# Tuning a minibinder against a PAS fold-4 domain

The binder covers a mixed surface on a PAS fold-4 domain-containing protein from a Chloroflexota bacterium: an exposed strand edge, a hydrophobic patch between helix and sheet, and acidic side chains around the rim.

Target sequence: MITPVDKELEAWVHAHVVKKQNIAYALVDEQLRILASNEALPQWAVGSSNNIIEQSLLELFPELIGVEDILRQLARDPDLPFVLPQIQRSLPDGATRYFNLEIEPLPQFGHVLLVIITDVTTQTHLEQQLQQQQHELSLQDGTKLSGPPMRPDI

Starting binder, 64 residues: SEYSKPYRRLVEQAKEDANSDDFIIVNGEEYRLVRAFDTKGYRVERYLNRDYDQLRFIVIPLPQ

Here is the predicted structure of the unmutated complex.
Amino acid sequence: MITPVDKELEAWVHAHVVKKQNIAYALVDEQLRILASNEALPQWAVGSSNNIIEQSLLELFPELIGVEDILRQLARDPDLPFVLPQIQRSLPDGATRYFNLEIEPLPQFGHVLLVIITDVTTQTHLEQQLQQQQHELSLQDGTKLSGPPMRPDI
Amino acid sequence: SEYSKPYRRLVEQAKEDANSDDFIIVNGEEYRLVRAFDTKGYRVERYLNRDYDQLRFIVIPLPQ
């Protein structure tokens, strides 16, 4: 016998799973104003924003400045998700975070976009570690003595 | 690799701006600076790879 799950428990489970996977999301309208978000989203906004509803997505994610018309087109003429991988956030204390930003249309709900943010900091640091080790091995073997300069904060 | 039409449009716009000598290395690949601007206490940088099909973004806090 299967016991029905009520809507309150089901909503709690959905929210719990999203939180456990460390996923942040926001819904935005075609003017790129935030309609809704989960608890994880504000940590990725620039500045100190505890109340982000109705704010412009661009105020939280200035990486998207200049992309507005492209995003509005995605809302009106749905296509594959718009993905920006490994956006870098350099923090004042010298730490660095990285996230993937994915924006997908939800045409069944009108001209709205779903913004999804995934923390890829650990993965990115591991990739940088491997690249550093490969570069140092190349210098030892003399296979590549002069590469392009690397920025200090990468 | 399938990219959305909006993403391809952004890449095409960035090709017109790829005139800087500044670059970063991501996984052994050179990405050239194509746009930089300051807003609300942050510097925003956009980079385009050598094959002109991948973008990277950096946001850096400015000194207070």
């Amino acid at each position: 016998m299967i016991t029905p799950v009520d809507k309150e428990l089901e909503a709690w489970v959905h929210a719990h799973v999203v939180k456990k996977q460390n996923i942040a999301y926001a819904l935005v309208d075609e003017q790129l104003r935030i309609l809704a978000s989960n608890e994880a989203l504000p940590q990725w906004a620039v500045g100190s924003s505890n109340n982000i509803i109705e704010q412009s997505l661009l105020e939280l994610f200035p990486e998207l400045i200049g992309v507005e018309d492209i995003l509005r087109q995605l809302a009106r003429d749905p296509d594959l998700p718009f993905v920006l991988p490994q956006i870098q956030r350099s923090l004042p204390d010298g730490a660095t975070r990285y996230f993937n930003l994915e924006i997908e249309p939800l045409p069944q709900f009108g001209h709205v976009l779903l913004v999804i943010i995934t923390d890829v900091t650990t993965q990115t640091h591991l990739e940088q570690q491997l690249q550093q080790q490969q570069h140092e091995l190349s210098l030892q073997d003399g296979t590549k003595l002069s590469g392009p300069p690397m920025r200090p904060d990468i | 690799s399938e990219y959305s039409k909006p993403y391809r449009r952004l890449v095409e716009q960035a090709k017109e701006d790829a005139n800087s000598d500044d670059f970063i290395i991501v996984n052994g690949e050179e990405y050239r600076l194509v746009r930089a601007f300051d807003t609300k206490g942050y510097r925003v940088e956009r980079y385009l790879n050598r094959d002109y099909d991948q973008l990277r973004f950096i946001v850096i806090p400015l000194p207070q």

All structures and outcomes here are computed, and none is measured in an assay. Mutations are always in the binder, and each variant is compared with the reference, the best design so far.

## The first helix and the pairing strand

Problem: Is a variant with tyrosine in place of Ser4, glutamate in place of Ile25 and asparagine in place of Ile58 predicted to bind more strongly?

Solution: No, predicted binding is far weaker. In the reference, Ser4 rests on target Leu80, Ile58 lies against target Gln88, and Ile25 has no steady contact. The variant cannot be placed reliably. Two polar replacements for strand isoleucines might unsettle the fold, but no mutation is isolated.

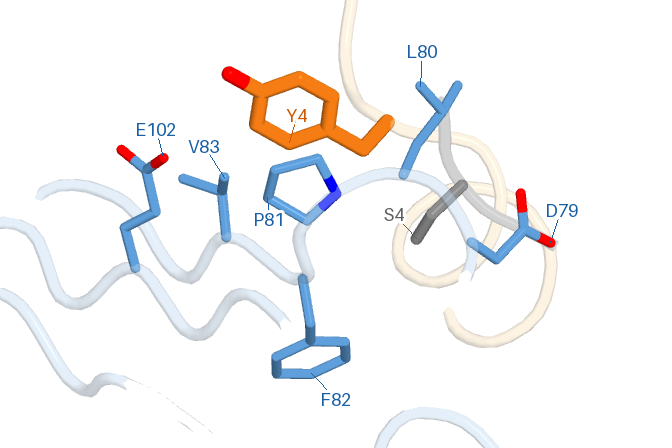
Tyrosine in place of Ser4 near target Leu80, Pro81 and Val83, with the old side chain gray, the new one orange and target residues blue. Each close-up shows one of several predicted models, with close polar atoms joined by dashes; the discussion ignores those that don't recur across predictions.

Problem: Leucine in place of Val59: keep or toss?

Solution: Keep; predicted binding improves. Like valine, leucine sits against target Pro62, Glu63 and Arg89 while its backbone hydrogen-bonds to target Gln88 and Ser90. Its extra carbon may fill the space better, although binder Tyr42 loses a hydrogen bond to the backbone of target Gly47.

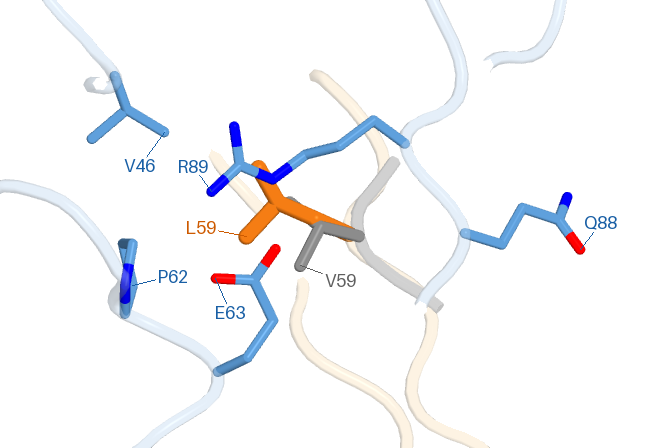
Leucine in place of Val59, with target Pro62, Glu63, Gln88 and Arg89.

Problem: What is expected of arginine in place of Lys5, alanine in place of Pro6 and glutamine in place of Asn27?

Solution: Binding is likely improved, and all three carry forward. Arginine retains lysine's contacts with target Asp79, adds salt bridges to target Asp77 and Asp79, and hydrogen-bonds to the Asp77 backbone. Alanine trades proline's contacts with target Ile70, Leu74 and Asp79 for Phe82. Glutamine hydrogen-bonds to target Glu127, which asparagine only grazes. A guanidinium group suits an acidic loop, but the credit cannot be divided.

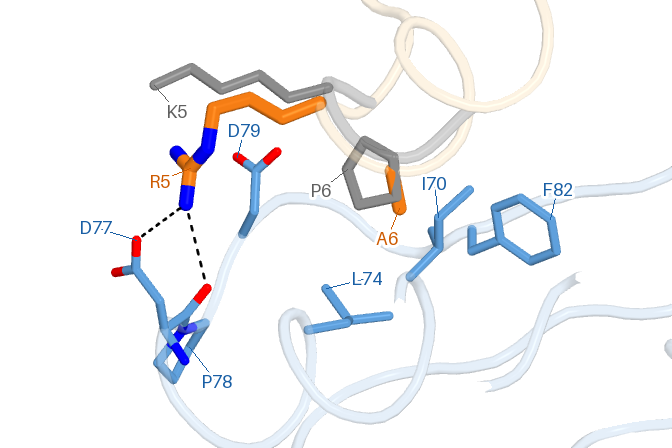
Arginine in place of Lys5 and alanine in place of Pro6, with target Asp77, Asp79 and Phe82.

## The loop at positions 27 and 28 and the binder's sheet

Problem: Is a variant with alanine in place of Gly28, phenylalanine in place of Arg35 and valine in place of Thr39 predicted to bind more strongly?

Solution: No, predicted binding is much weaker. In the reference, Gly28 brushes target Gln131, Arg35 brushes target Ile65 and Gly66, and Thr39 leans on that Ile65. The variant has no dependable pose from which to read new contacts.

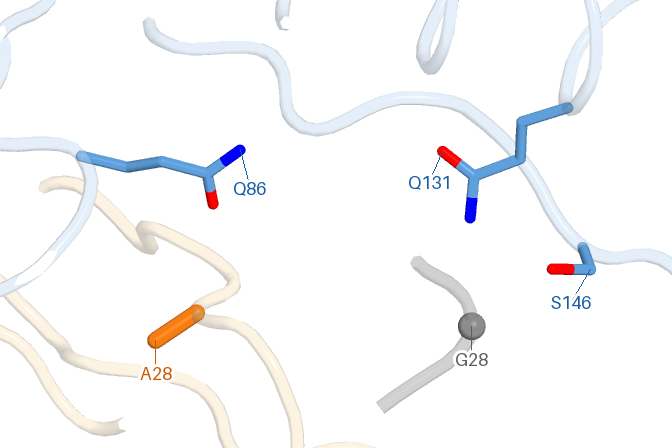
Alanine in place of Gly28, overlaid on the reference pose near target Gln86 and Gln131.

Problem: Tyrosine in place of Gln27: keep or toss?

Solution: Toss; predicted binding worsens sharply. Tyrosine retains the hydrogen bond to target Glu127, adds one to target Gln86 and lies against both. Elsewhere, binder Leu10 leaves target Ile70, binder Thr39 leaves target Ile65, and binder Lys40 loses its salt bridge to target Glu59. The rigid ring may gain its contacts by tilting the binder.

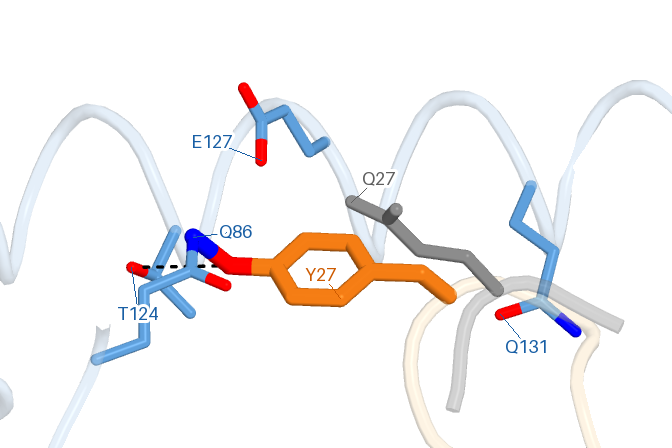
Tyrosine in place of Gln27, with target Gln86, Glu127 and Gln131.

Problem: What is expected of glutamate in place of Gly28 and lysine in place of Glu45?

Solution: Binding is likely to be severely impaired, and no reliable pose emerges. Gly28 hardly meets the target and Glu45 has no steady contact, so the cause may lie in the binder's own shape or charge.

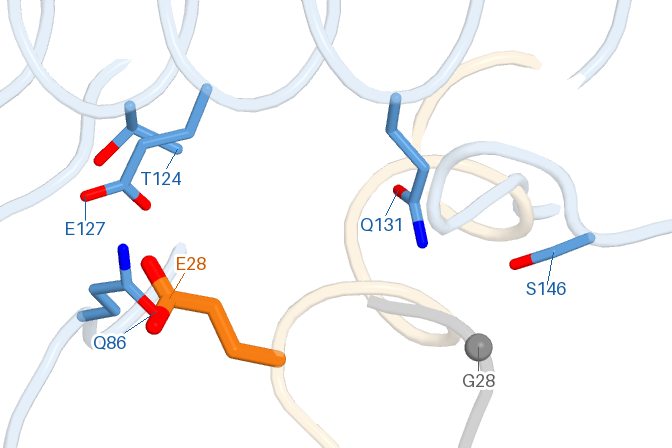
Glutamate in place of Gly28, overlaid on the reference pose near target Glu127 and Gln131.

Problem: Is alanine in place of Gly28, on its own, predicted to strengthen binding?

Solution: No, predicted binding is far weaker. One methyl group at a position that only skims target Gln131 is enough to leave the pose uncertain. The loop may need backbone angles that favor glycine, which would fit all three variants at this position.

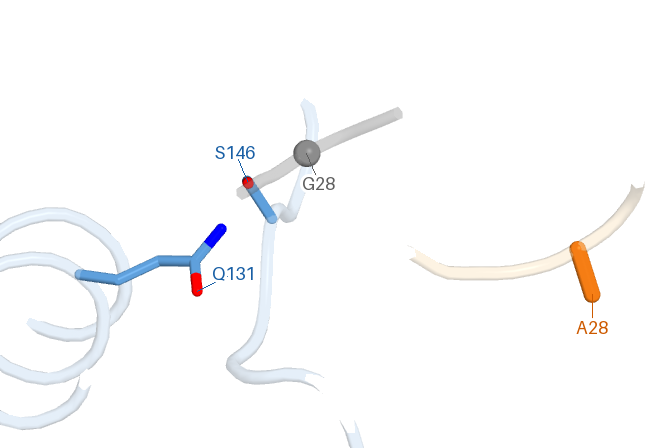
Alanine in place of Gly28, overlaid on the reference pose near target Gln131 and Ser146.

Problem: Aspartate in place of Glu45 and threonine in place of Ile58: keep or toss?

Solution: Toss; predicted binding worsens. Position 45 still has no steady partner, and threonine meets target Gln88 as isoleucine does. Binder Arg46 even gains a hydrogen bond to the backbone of target Glu63, and binder Ile60 settles on target Ser90. These contacts do not explain the decline.

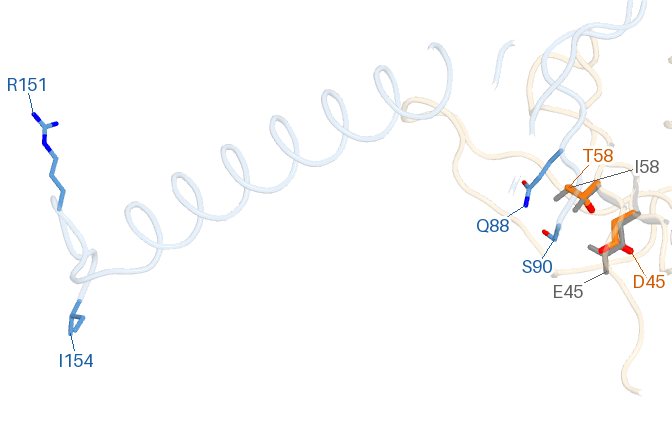
Threonine in place of Ile58 and aspartate in place of Glu45, with target Gln88 and Ser90.

## The rim of the interface

Problem: What is expected of phenylalanine in place of Ser4?

Solution: Binding is likely to be greatly impaired. Serine touches only target Leu80, whereas the ring also reaches Pro81 and Val83. However, binder Arg5 loses its hydrogen bond to the backbone of target Asp77, and binder Thr39 slides from target Ile65 to Pro62. Bulk here may push the binder out of position, consistent with the earlier tyrosine variant.

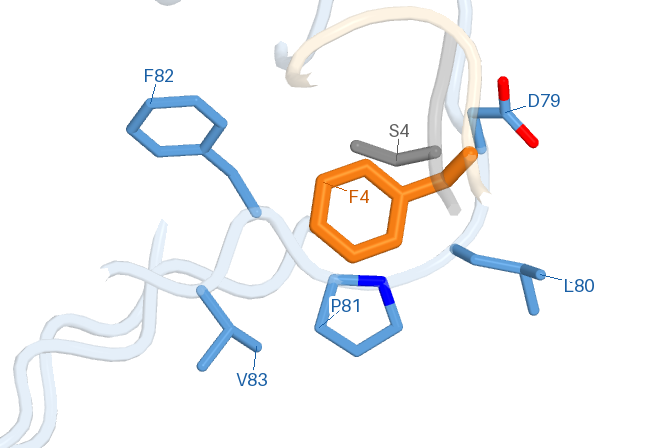
Phenylalanine in place of Ser4, with target Leu80, Pro81 and Val83.

Problem: Is a variant with arginine in place of Tyr52 and lysine in place of Ile60 predicted to bind more strongly?

Solution: Yes, predicted binding is stronger, and this becomes the reference. Position 52 has no steady contact before or after, position 60 still only grazes target Ser90, and binder Gln27 loses its hydrogen bond to target Glu127. The contacts offer no explanation, though added positive charge may complement the target's acidic residues at a distance.

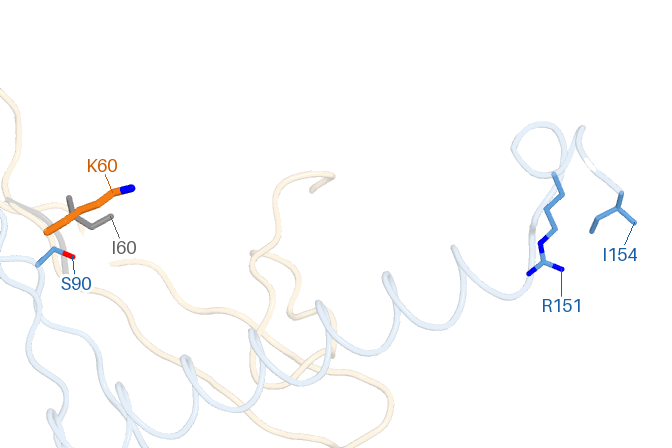
Lysine in place of Ile60, with target Ser90, Arg151 and Ile154.

Problem: Arginine in place of Gln27: keep or toss?

Solution: Either; predicted binding is about the same, so glutamine stays. Glutamine now only brushes target Glu127 and Gln131, while arginine hydrogen-bonds to target Gln86 and rests on Gln131. A flexible polar side chain seems to be accommodated here more easily than a ring.

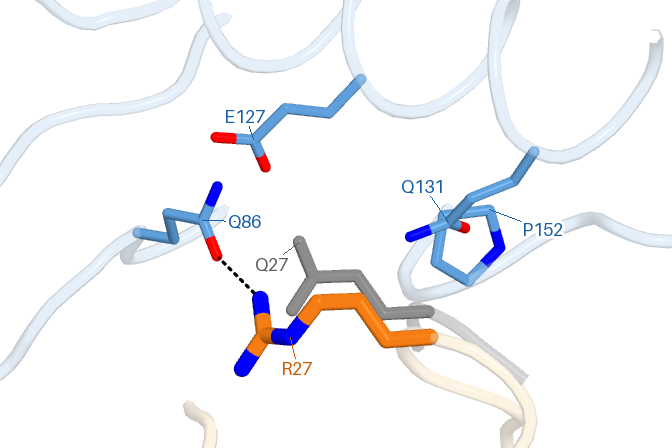
Arginine in place of Gln27, with target Gln86, Glu127 and Gln131.

## The hydrophobic patch and its borders

Problem: What is expected of methionine in place of Val44 and phenylalanine in place of Arg46?

Solution: Binding is likely impaired. Valine touches target Pro62 and Glu63, but methionine retains only Glu63. Phenylalanine cannot donate arginine's hydrogen bond to the backbone of target Ile65 and finds no steady partner. Binder Arg35 now bonds to that backbone, but binder Thr39 leaves the same residue. Either mutation could be responsible.

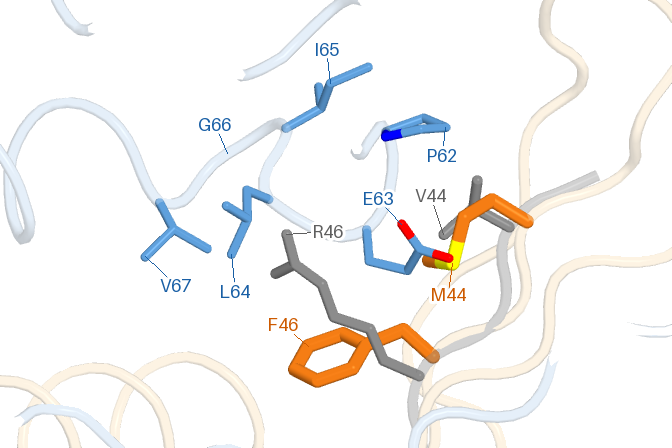
Methionine in place of Val44 and phenylalanine in place of Arg46, with target Pro62, Glu63 and Ile65.

Problem: Is a variant with leucine in place of Gln27 and arginine in place of Phe57 predicted to bind more strongly?

Solution: No, predicted binding is far weaker. Leucine lies closer than glutamine to target Glu127, Gln128 and Gln131. Phe57 nestles among target Glu63, Leu84 and Ile87; arginine loses Ile87 while adding a hydrogen bond to the Glu63 backbone. Binder Thr39 again leaves target Ile65. A charge in this largely nonpolar pocket is plausibly costly, though leucine may contribute.

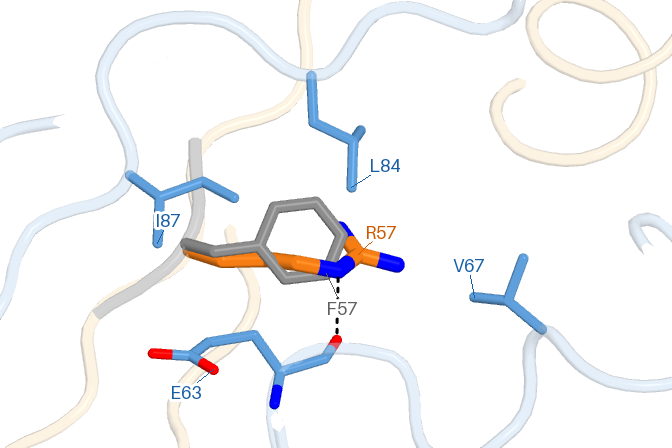
Arginine in place of Phe57, with target Glu63, Leu84 and Ile87.

Problem: Serine in place of Ala6: keep or toss?

Solution: Either; predicted binding is essentially unchanged, and alanine stays. Both side chains sit against target Phe82, and binder Gln27 regains its hydrogen bond to target Glu127. Their similar size probably matters more than the hydroxyl.

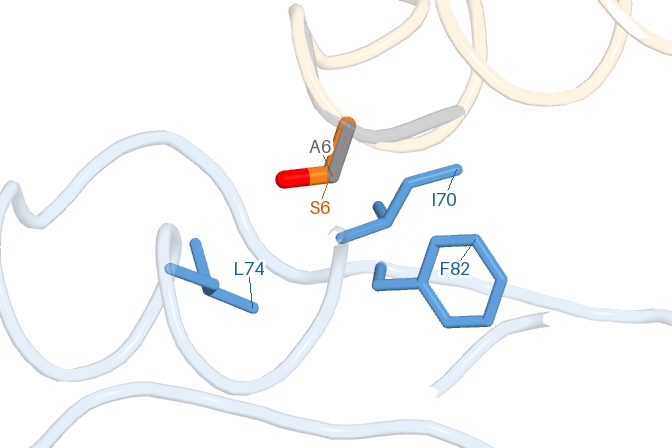
Serine in place of Ala6, with target Ile70, Leu74 and Phe82.

Problem: What is expected of tryptophan in place of Phe57 and leucine in place of Ile58?

Solution: Binding is likely impaired. Tryptophan retains phenylalanine's partners and adds a hydrogen bond to the backbone of target Glu63, while leucine still meets target Gln88. Binder Pro61, however, loses target Leu91. The larger ring or the loss of strand-favoring isoleucine might disturb the pairing strand.

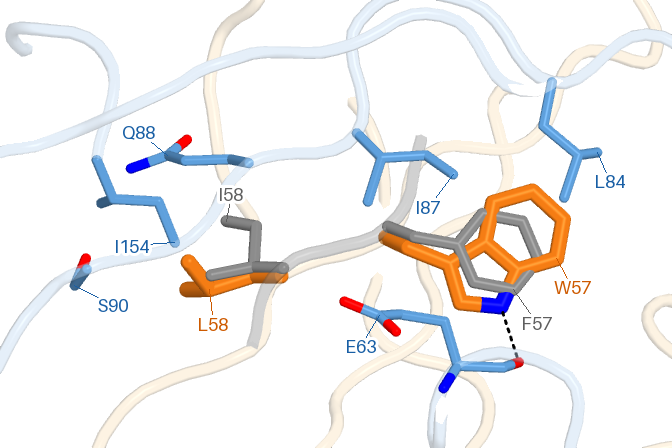
Tryptophan in place of Phe57 and leucine in place of Ile58, with target Glu63, Leu84, Ile87 and Gln88.

Problem: Is isoleucine in place of Ala6 predicted to strengthen binding?

Solution: No, predicted binding is much weaker. Isoleucine gives up target Phe82 for Ile70, Gln73 and Leu74, and binder Thr39 loses target Ile65. The branched side chain may hold the helix away from a spot that alanine and serine fit.

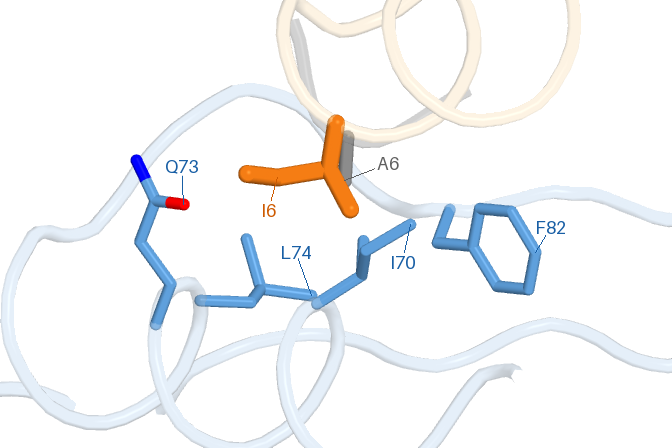
Isoleucine in place of Ala6, with target Ile70, Gln73, Leu74 and Phe82.

Problem: Leucine in place of Glu2, aspartate in place of Ser4 and leucine in place of Gln13: keep or toss?

Solution: Toss; predicted binding worsens greatly. The pose shifts, and position 2 moves from grazing target Leu80 to lying against Gln73, Leu74 and Asp79. Position 4 loses target Leu80, and position 13 loses its faint touch on target Gly66 and Ile70. Binder Arg5 gives up its salt bridge to target Asp77 and its packing and backbone hydrogen bond with Asp79. Aspartate may be repelled by this acidic loop, but its effect is not isolated.

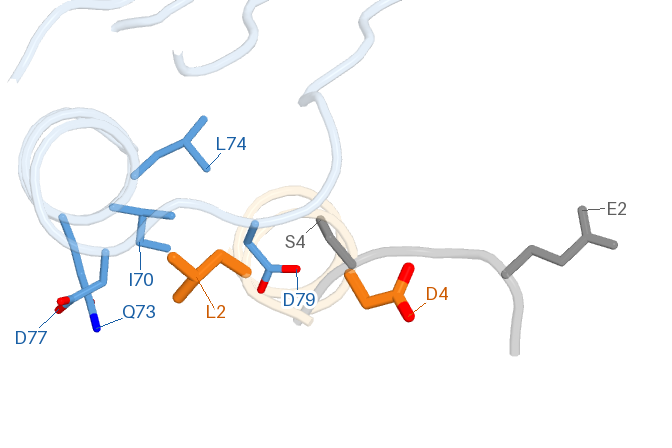
Leucine in place of Glu2 and aspartate in place of Ser4, with the reference overlaid on the variant's pose near target Gln73, Leu74 and Asp79.

## The whole interface

The best design carries Arg5, Ala6, Gln27, Arg52, Leu59 and Lys60. It is predicted to bind far better than the starting binder, with a confidently modelled interface.

Final sequence: SEYSRAYRRLVEQAKEDANSDDFIIVQGEEYRLVRAFDTKGYRVERYLNRDRDQLRFILKPLPQ

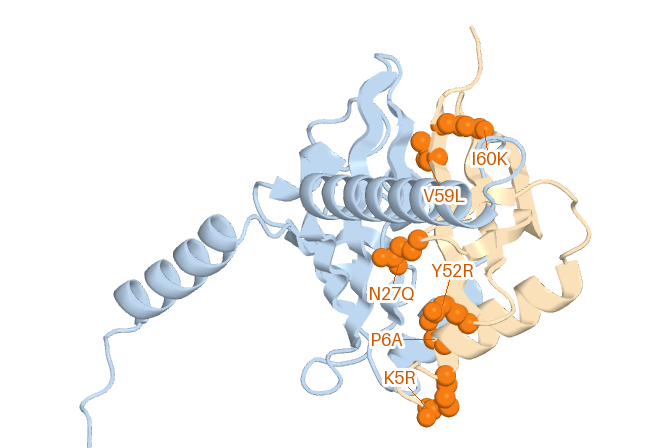
The final complex, with the target pale blue, the binder pale orange and side chains that differ from the start as orange spheres.

The predictions favor a binder strand whose backbone pairs with target Gln88 and Ser90. On it they favor leucine at 59, the only mutation that helps when tested alone, and retaining Phe57 and Ile58, although these two are changed only in combinations.

On the binder's helix, they favor a small residue at 6, with Tyr7 and Leu10 covering the patch around target Phe82 and Arg5 meeting target Asp77 and Asp79. The sheet holds target Ile65 through binder Phe37, Thr39 and Arg46, and every variant that loses the Thr39 contact is predicted to bind more weakly. At the rim, the predictions favor Gly28, a flexible polar residue at 27, and the basic pair at 52 and 60.

They disfavor rings at 4 and 27, isoleucine at 6, replacing Gly28, and new contacts gained at the expense of established ones.